The surface that the nanobody covers on this LUD domain-containing protein is made of β-strands, two neighbouring helices and adjoining loops. It mixes exposed backbone groups with charged side chains and small nonpolar patches. Every structure and binding outcome described here comes from computation, and none has been measured in the laboratory.

Target sequence: MDDNQLWHRRTLMEKAGKSLEKNGFAVSLHDDADGARAHLLAACNRAQTIGFGGSMSVAALGIARDLAGEGKTLLVHSRAGLTSEERLRIMQEQLCCDLFLTGTNALTLQGQLVNIDATGNRVGAMAFGPKQVIIVAGVNKIVADLEAALKRVREVASPPNARRLGYNTPCAKTGICSDCDSPERICRITTILDRRPRLTDVHVCLVGADLGY

Starting nanobody: QVQLQESGGGLVQAGGSLRLSCAASGNGVSNPFFGWYRQAPGKERELVASISSVGSTNYADSVKGRFTISRDNAKNTVYLQMNSLKPEDTAVYYCAATVLPSTLRSPDDEDFYDYWGQGTQVTVSS

Predicted complex (target, then binder):
């Protein structure tokens, strides 16, 4: 990536960051995943219960692995060996943890966080419940506006998520969103955070790398 | 933990200029939210200026137009350029920082900041 592409990415992050701050979010900017990882680990040290929203952006940073055995409660609903009941309980506990770590499907230059979710635990926790939420977003998530955000979520983020989670949707087979009527449709809840929810401490960690879907 | 190291204080004549610096170091420190506070003898400590991780600034009314806060993200360093200094600006100046700023507190609240420098004396003679 040449200096002009790096300049463009940095400029988009700065513009999105200022808009997010204007909308009430706290913002940090990181050149790469290592800086973001260090930042998130520092936040985790202050928390006892830490929820994970199933984000591929957060998973790429390896936070849950690094915190294992440090006496903290890690609420990872995707952990192997869980029964369906245990998984549901963990997802419910994520809504009241000290720190909830997640990504976002899209982020607009106007400072909006746009997500489509299936179960609702992730977008619910982003809006209300945890004492603090940290959202990790790679520069690949920044889009021009709400219309572009909704398009990104359906066309870029959702098909690989449907496939990763093993759902039998048209997009998991074709790679193309058809706004399906499949009984296994994962696009069930659309949320737009226009401003920081009044009672939730929300921090957005912008990273100058491609992270997640 | 984050450590803050201030520099640049001293004695200056009224109308003069002075530049304060504060470097943040420590494991996990990246792009802190910085504030400069000051405390004159016999007075309460007050916010002078603050700067967010993305460069958004705020100034106390008493220094607006005379002082400029800036940051160097590569060095995790905040600066306070103080121009047109007055005897009333005489105080101990403190650097303050947090890496995880609360969105539920104001930067005017000292509890917003997790880390504080030891302070540097600025004396403005008439």
């Amino acid at each position: 990536m040449d200096d002009n592409q790096l300049w463009h990415r940095r400029t988009l992050m700065e513009k999105a960051g200022k808009s997010l701050e204007k909308n009430g979010f706290a913002v940090s900017l990181h050149d790469d995943a290592d800086g973001a990882r260090a930042h998130l680990l520092a936040a985790c040290n202050r928390a006892q219960t830490i929820g994970f929203g199933g984000s591929m952006s957060v998973a790429a940073l390896g936070i849950a692995r690094d915190l294992a055995g440090e006496g903290k409660t890690l609420l990872v609903h995707s952990r192997a060996g869980l029964t369906s009941e245990e998984r549901l309980r963990i997802m419910q506990e994520q809504l009241c943890c000290d720190l909830f770590l997640t990504g976002t499907n899209a982020l607009t230059l106007q400072g909006q966080l746009v997500n489509i979710d299936a179960t609702g635990n992730r977008v619910g926790a982003m809006a209300f419940g945890p004492k603090q939420v940290i959202i990790v977003a790679g520069v690949n998530k920044i889009v021009a506006d709400l219309e572009a955000a909704l398009k990104r979520v359906r066309e870029v983020a959702s098909p690989p998520n449907a496939r990763r989670l093993g759902y039998n949707t048209p997009c998991a087979k074709t790679g193309i969103c058809s706004d399906c009527d499949s009984p296994e449709r994962i696009c069930r809840i659309t949320t737009i955070l226009d401003r920081r929810p009044r009672l939730t401490d929300v921090h957005v960690c912008l990273v100058g790398a491609d992270l997640g879907y | 933990q984050v450590q803050l190291q201030e520099s640049g204080g001293g004695l200056v004549q009224a109308g003069g200029s002075l530049r304060l610096s504060c470097a943040a170091s420590g494991n996990g420190v990246s792009n802190p939210f910085f504030g400069w506070y000051r405390q004159a003898p016999g007075k309460e400590r007050e916010l002078v200026a603050s700067i967010s991780s993305v460069g958004s600034t705020n100034y106390a009314d008493s220094v607006k137009g005379r002082f400029t806060i800036s940051r160097d993200n590569a060095k995790n360093t905040v600066y306070l350029q103080m121009n047109s200094l007055k005897p009333e600006d005489t105080a101990v100046y403190y650097c303050a920082a947090t890496v995880l700023p609360s969105t539920l507190r104001s930067p005017d609240d000292e509890d917003f900041y997790d880390y504080w420098g030891q302070g540097t004396q600025v004396t403005v003679s008439s």

Residues are numbered sequentially along each chain, without an antibody numbering scheme. Each round mutates the current lead, initially the starting nanobody. Mutated positions always belong to the binder, and the residues they contact belong to the target.

Round 1 changes S to D at position 53 and S to G at position 56, both in CDR2. S53 hydrogen-bonds to the backbone of target V27, and S56 to E21. Predicted affinity decreases sharply, and the variant has no reliable binding pose. An aspartate may be unwelcome near the acidic E21, and glycine gives up a hydroxyl, so either mutation could be responsible.

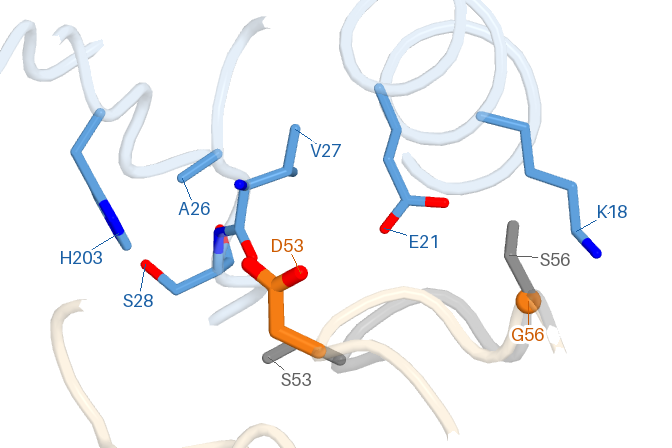
S to D at position 53 and S to G at position 56, with old side chains gray, new ones orange, and target residues, including E21 and V27, blue. These views use one predicted model apiece and draw its polar contacts as dashes; only those that persist from model to model count as bonds in the text.

Round 2 pairs V to H at position 54 with L to T at position 104. V54, in CDR2, rests against target G17, K18, E21, V27 and L29, while L104, in CDR3, lies against D201. The result is a large decrease in predicted affinity. New contacts cannot be assigned, but both mutations put polar groups where hydrocarbon sat, which may weaken the packing.

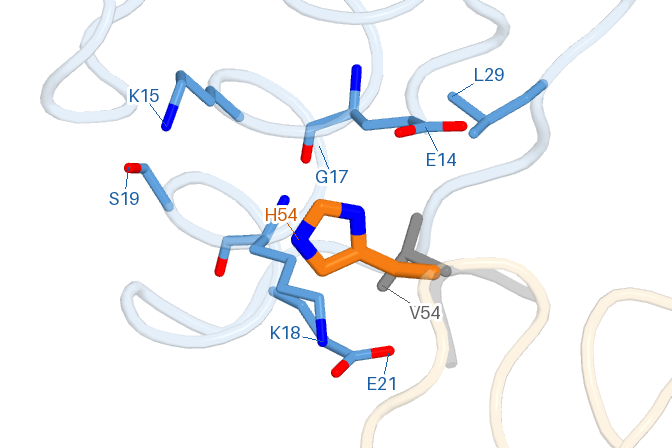
V to H at position 54, beside target G17, K18, E21 and L29.

Round 3 makes a single mutation, V to T at position 54, where the valine spans the target's helix and strand. Predicted affinity falls steeply, leaving no dependable pose. Threonine has nearly the shape of valine, with a hydroxyl in place of one methyl, so the loss suggests that this patch prefers a nonpolar partner.

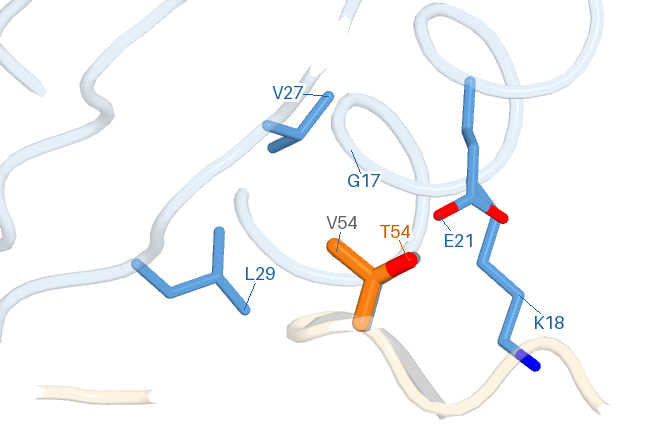
V to T at position 54, among target G17, K18, E21, V27 and L29.

Round 4 changes P to N at position 101, in CDR3. The proline only grazes target A26, D201 and H203. Predicted affinity decreases greatly, and the binder's placement becomes uncertain. Such light contacts do not explain the loss; the proline ring may instead matter by restricting the shape of the loop.

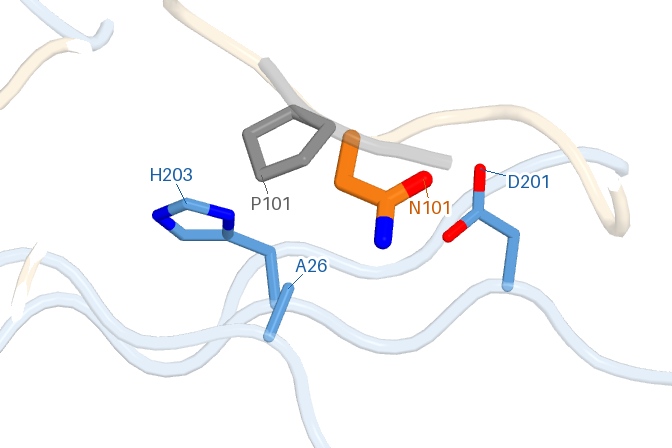
P to N at position 101, near target A26, D201 and H203.

Round 5 combines S to K at position 30, S to G at position 56, V to T at position 99 and T to I at position 103. S30 brushes target H30 and H39, V99 brushes H39 and H203, and S56 bonds to E21. T103, in CDR3, nestles against F25, A26 and R196 and hydrogen-bonds to R196, D201 and the V202 backbone. Predicted affinity drops far below that of the current lead, with no clear pose. Isoleucine cannot replace the bonds of a threonine hydroxyl, a plausible cause that four simultaneous mutations cannot establish.

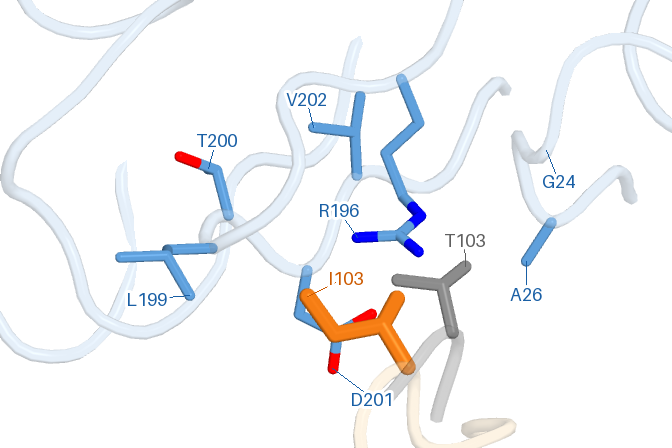
T to I at position 103, with target A26, R196, D201 and V202.

Round 6 changes S to N at position 56, where the serine hydrogen-bonds to target E21. Predicted affinity increases, and this variant becomes the current lead. N56 bonds to the same glutamate. Its longer amide side chain may reach the carboxylate with better geometry, though the contacts alone do not explain the gain.

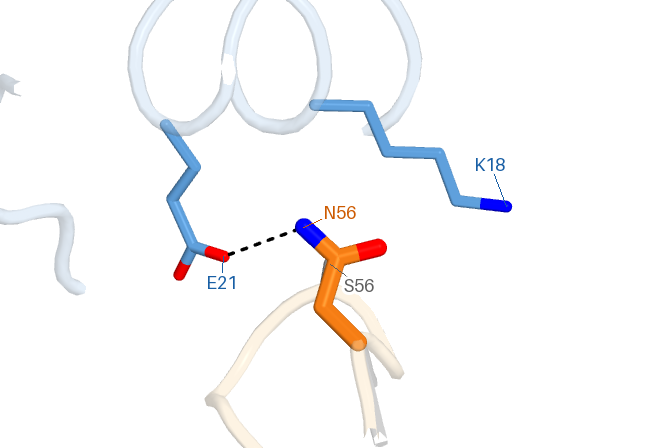
S to N at position 56, beside target K18 and E21.

Round 7 introduces G to H at position 28 and S to Y at position 53. In the current lead, the backbone of G28, in CDR1, hydrogen-bonds to target H39, while S53 only skims E21, V27, S28 and L29. A large decrease in predicted affinity follows, and no trustworthy pose emerges. Two rings replacing small residues may be hard to accommodate with the rest of this binder unchanged.

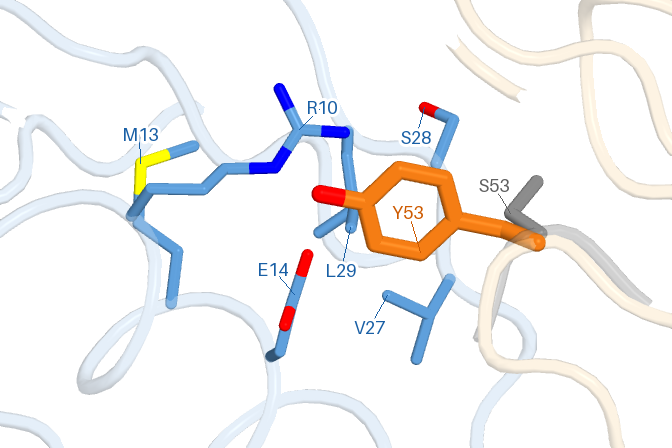
S to Y at position 53, near target R10, E14 and L29.

Round 8 changes N to M at position 27 and P to F at position 101. N27 makes slight contact with target H39, and P101 now lies against H203 and bonds to it through its own backbone. Predicted affinity decreases sharply, with the interface unresolved. Losing the proline could be enough to account for this, as round 4 suggests.

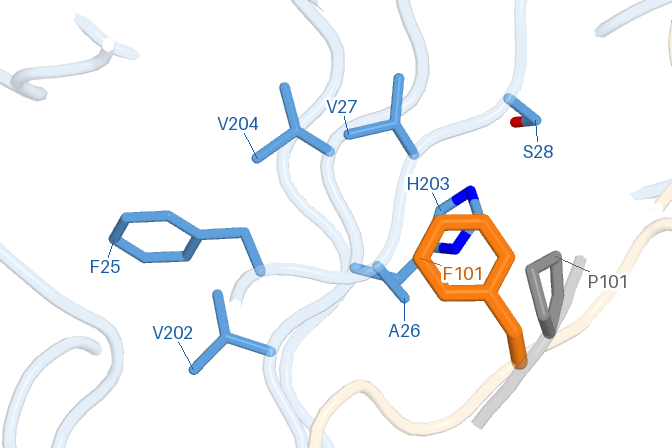
P to F at position 101, near target A26, S28 and H203.

Round 9 changes S to H at position 102, a CDR3 serine that hydrogen-bonds to target D201. Predicted affinity is much lower, and the variant cannot be placed reliably. The imidazole ring is perhaps too bulky to reproduce the short hydroxyl's approach to the carboxylate.

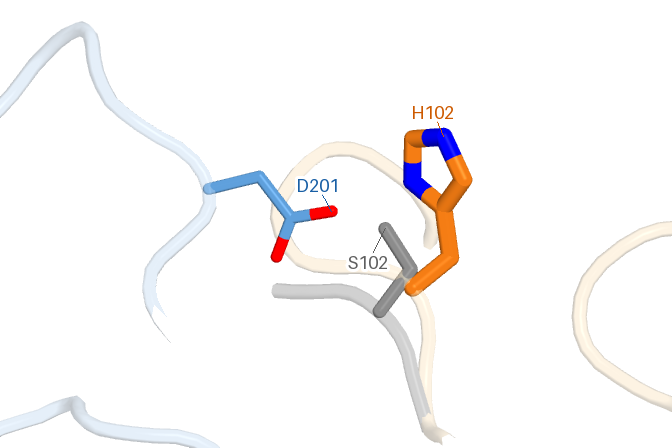
S to H at position 102, beside target D201.

In round 10 the mutation is S to N at position 52, another CDR2 hydrogen-bond partner of target E21. Predicted affinity decreases steeply, and no convincing pose remains. The exchange that helps at position 56 thus does not transfer, possibly because position 52 has less room for a longer side chain.

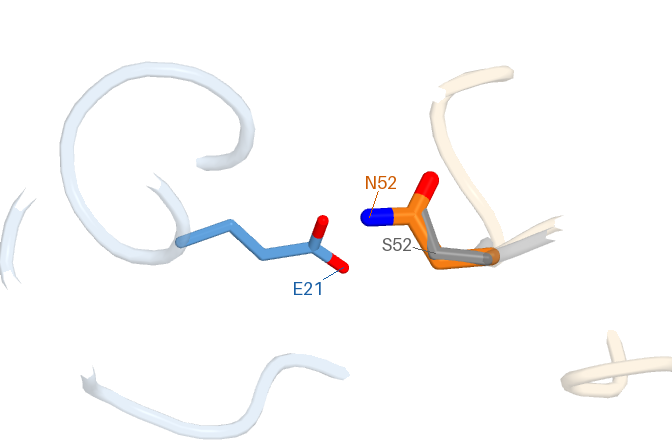
S to N at position 52, beside target E21.

Round 11 brings together S to L at position 53, P to Y at position 101, T to V at position 103 and L to K at position 104. S53 touches the target lightly, P101 engages H203, and L104 lies against D201. T103 rests on F25, A26 and R196 while bonding to D201 and V202. Predicted affinity suffers a large decrease, with no contacts firm enough to interpret. Removing both the proline ring and the threonine hydroxyl probably disturbs CDR3, but no mutation can be singled out.

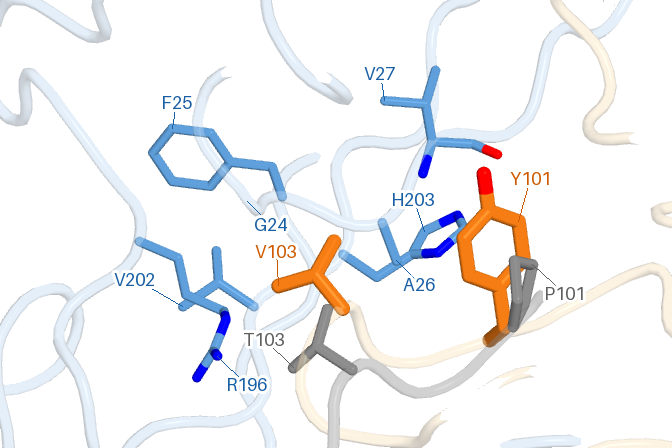
T to V at position 103 and P to Y at position 101, with target F25, A26, R196 and H203.

Round 12 changes V to L at position 99 and T to V at position 103. V99 sits against target H39, and T103 bonds to D201 and the V202 backbone. Predicted affinity decreases greatly, and the pose is uncertain. Valine keeps threonine's shape without its hydroxyl, which points to lost hydrogen bonds, although crowding by the leucine could also contribute.

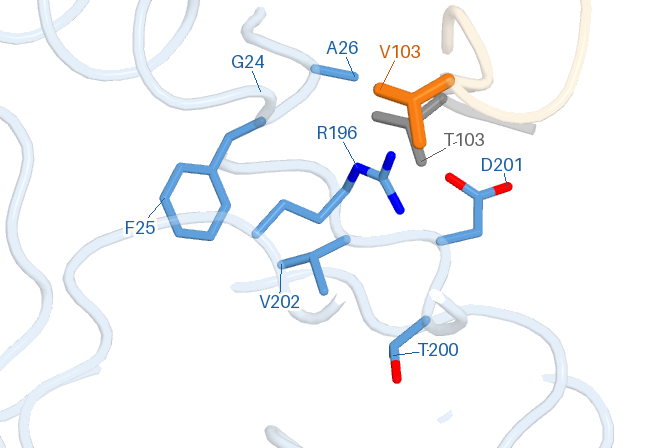
T to V at position 103, among target F25, R196, D201 and V202.

Round 13 combines G to S at position 28, V to L at position 54, P to Y at position 101 and T to L at position 103. The old residues meet, respectively, target H39, the patch around G17 and L29, H203, and the site around D201. Predicted affinity falls a long way, without a credible pose. The two CDR3 mutations are likely suspects, so little can be learned about the other two.

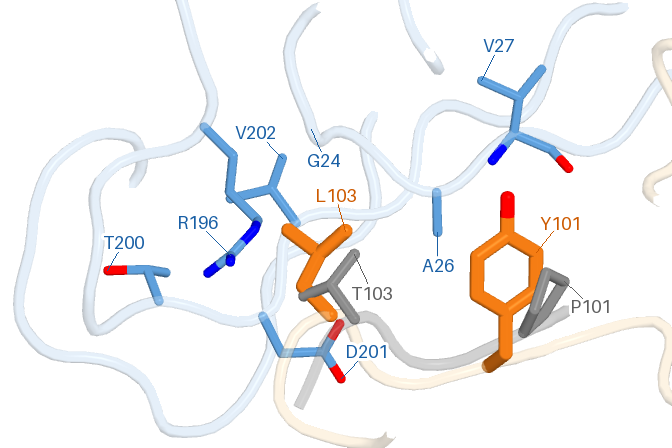
T to L at position 103 and P to Y at position 101, with target A26, R196, D201 and V202.

Round 14 changes N to R at position 56, replacing the amide that bonds to target E21. There is a large decrease in predicted affinity and no settled pose. Arginine could in principle pair with glutamate, but it may overshoot here or be repelled by the target's nearby K18 and K22.

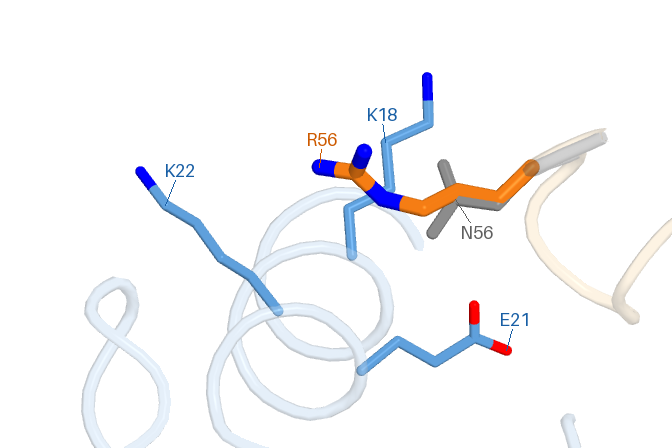
N to R at position 56, near target K18, E21 and K22.

Round 15 changes G to H at position 28, S to Y at position 53, V to F at position 54 and D to S at position 108. G28 bonds to target H39, S53 makes only glancing contacts, V54 covers G17, K18, E21 and L29, and D108 has no lasting partner. Predicted affinity increases, and all four mutations pass into the current lead.

H28 keeps the backbone bond to H39 and rests against target D34 and G35. Y53 hydrogen-bonds to R10 and E14 and lies against E14 and L29. F54 covers the valine's patch plus E14 and V27, S108 remains without a steady contact, and binder L104 gains contact with T200. Since the first two mutations fare badly as a pair in round 7, the difference lies with F54, S108 or both. The broader nonpolar face of F54 is the likelier explanation.

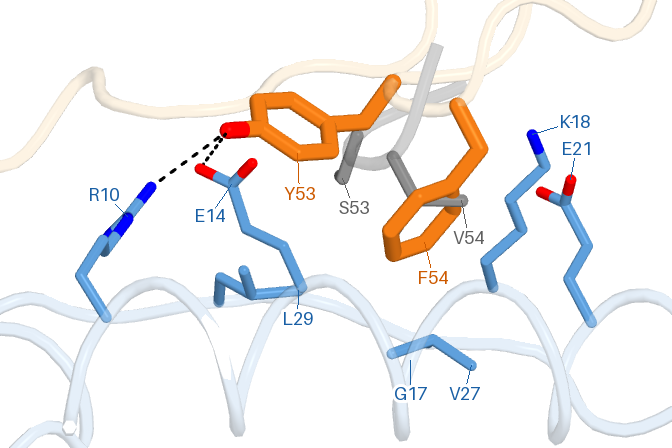
V to F at position 54 and S to Y at position 53, with target R10, E14, G17, K18, E21, V27 and L29.

Round 16 changes H to D at position 28 and L to F at position 100. H28 contacts target D34, G35 and H39, while L100, in CDR3, lies against H39 and H203. Predicted affinity increases, and both mutations are kept. D28 hydrogen-bonds to H39, and F100 spreads along the helix over H39, A42, A43 and R46. Binder T103 regains its bonds to R196, whereas the Y53 packing against E14, the P101 packing against H203 and the S102 bond to D201 are lost. The target's small alanines plausibly leave a shelf for the aromatic ring, but the two mutations' effects cannot be separated.

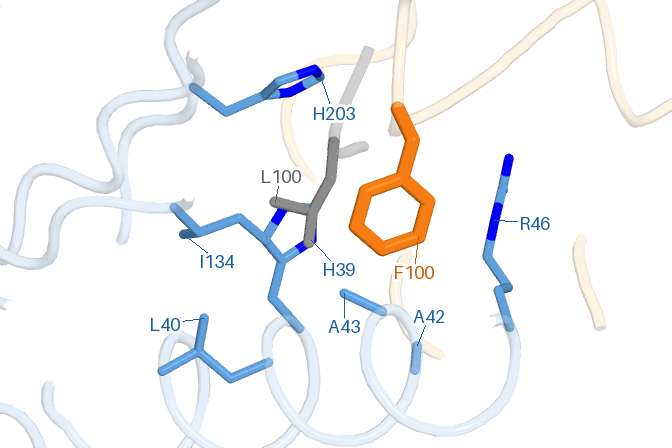
L to F at position 100, with target H39, A42, A43 and R46.

This variant is the best overall. Its predicted affinity is far above that of the starting nanobody, and its interface is modelled with moderate confidence. It differs from the start by carrying D28, Y53, F54, N56, F100 and S108.

Final nanobody: QVQLQESGGGLVQAGGSLRLSCAASGNDVSNPFFGWYRQAPGKERELVASISYFGNTNYADSVKGRFTISRDNAKNTVYLQMNSLKPEDTAVYYCAATVFPSTLRSPSDEDFYDYWGQGTQVTVSS

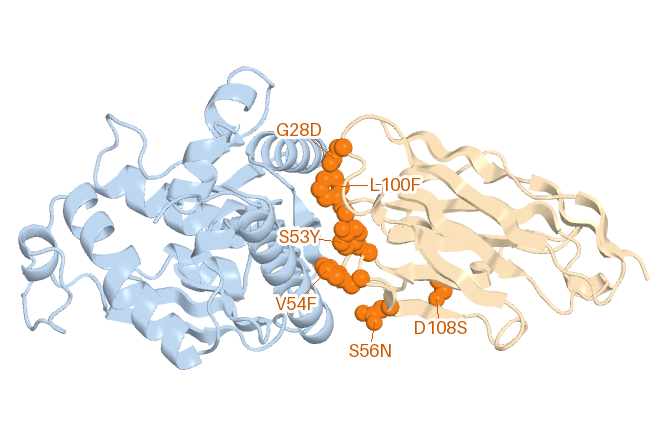
The whole final complex, with the target pale blue, the binder pale orange, and side chains that differ from the start as orange spheres.

The predictions favor a binder that sets nonpolar side chains against both target helices and makes well-placed hydrogen bonds around them. In CDR2, this means phenylalanine at position 54, accompanied by tyrosine at 53 over target L29. Near target E21 they favor serine at 52 and asparagine at 56, although the latter's bond is not evident in the final model. In CDR3, they favor proline at 101, serine at 102 and threonine at 103, whose hydroxyl suits the site formed by target R196, D201 and V202. Binder V99, F100 and L104 supply the surrounding packing. Binder D28 bonds to target H39, while the untested N31 and D114 bond to the target's L29 backbone and form a salt bridge with R46, respectively.

The predictions argue against a polar side chain at position 54, larger residues at 52 or 102, arginine at 56 and replacement of P101. Every variant lacking T103 also fares poorly, though each carries other mutations. Added bulk at positions 28 and 53 is favored only alongside the mutations at 54 and 108, so these positions are best judged together.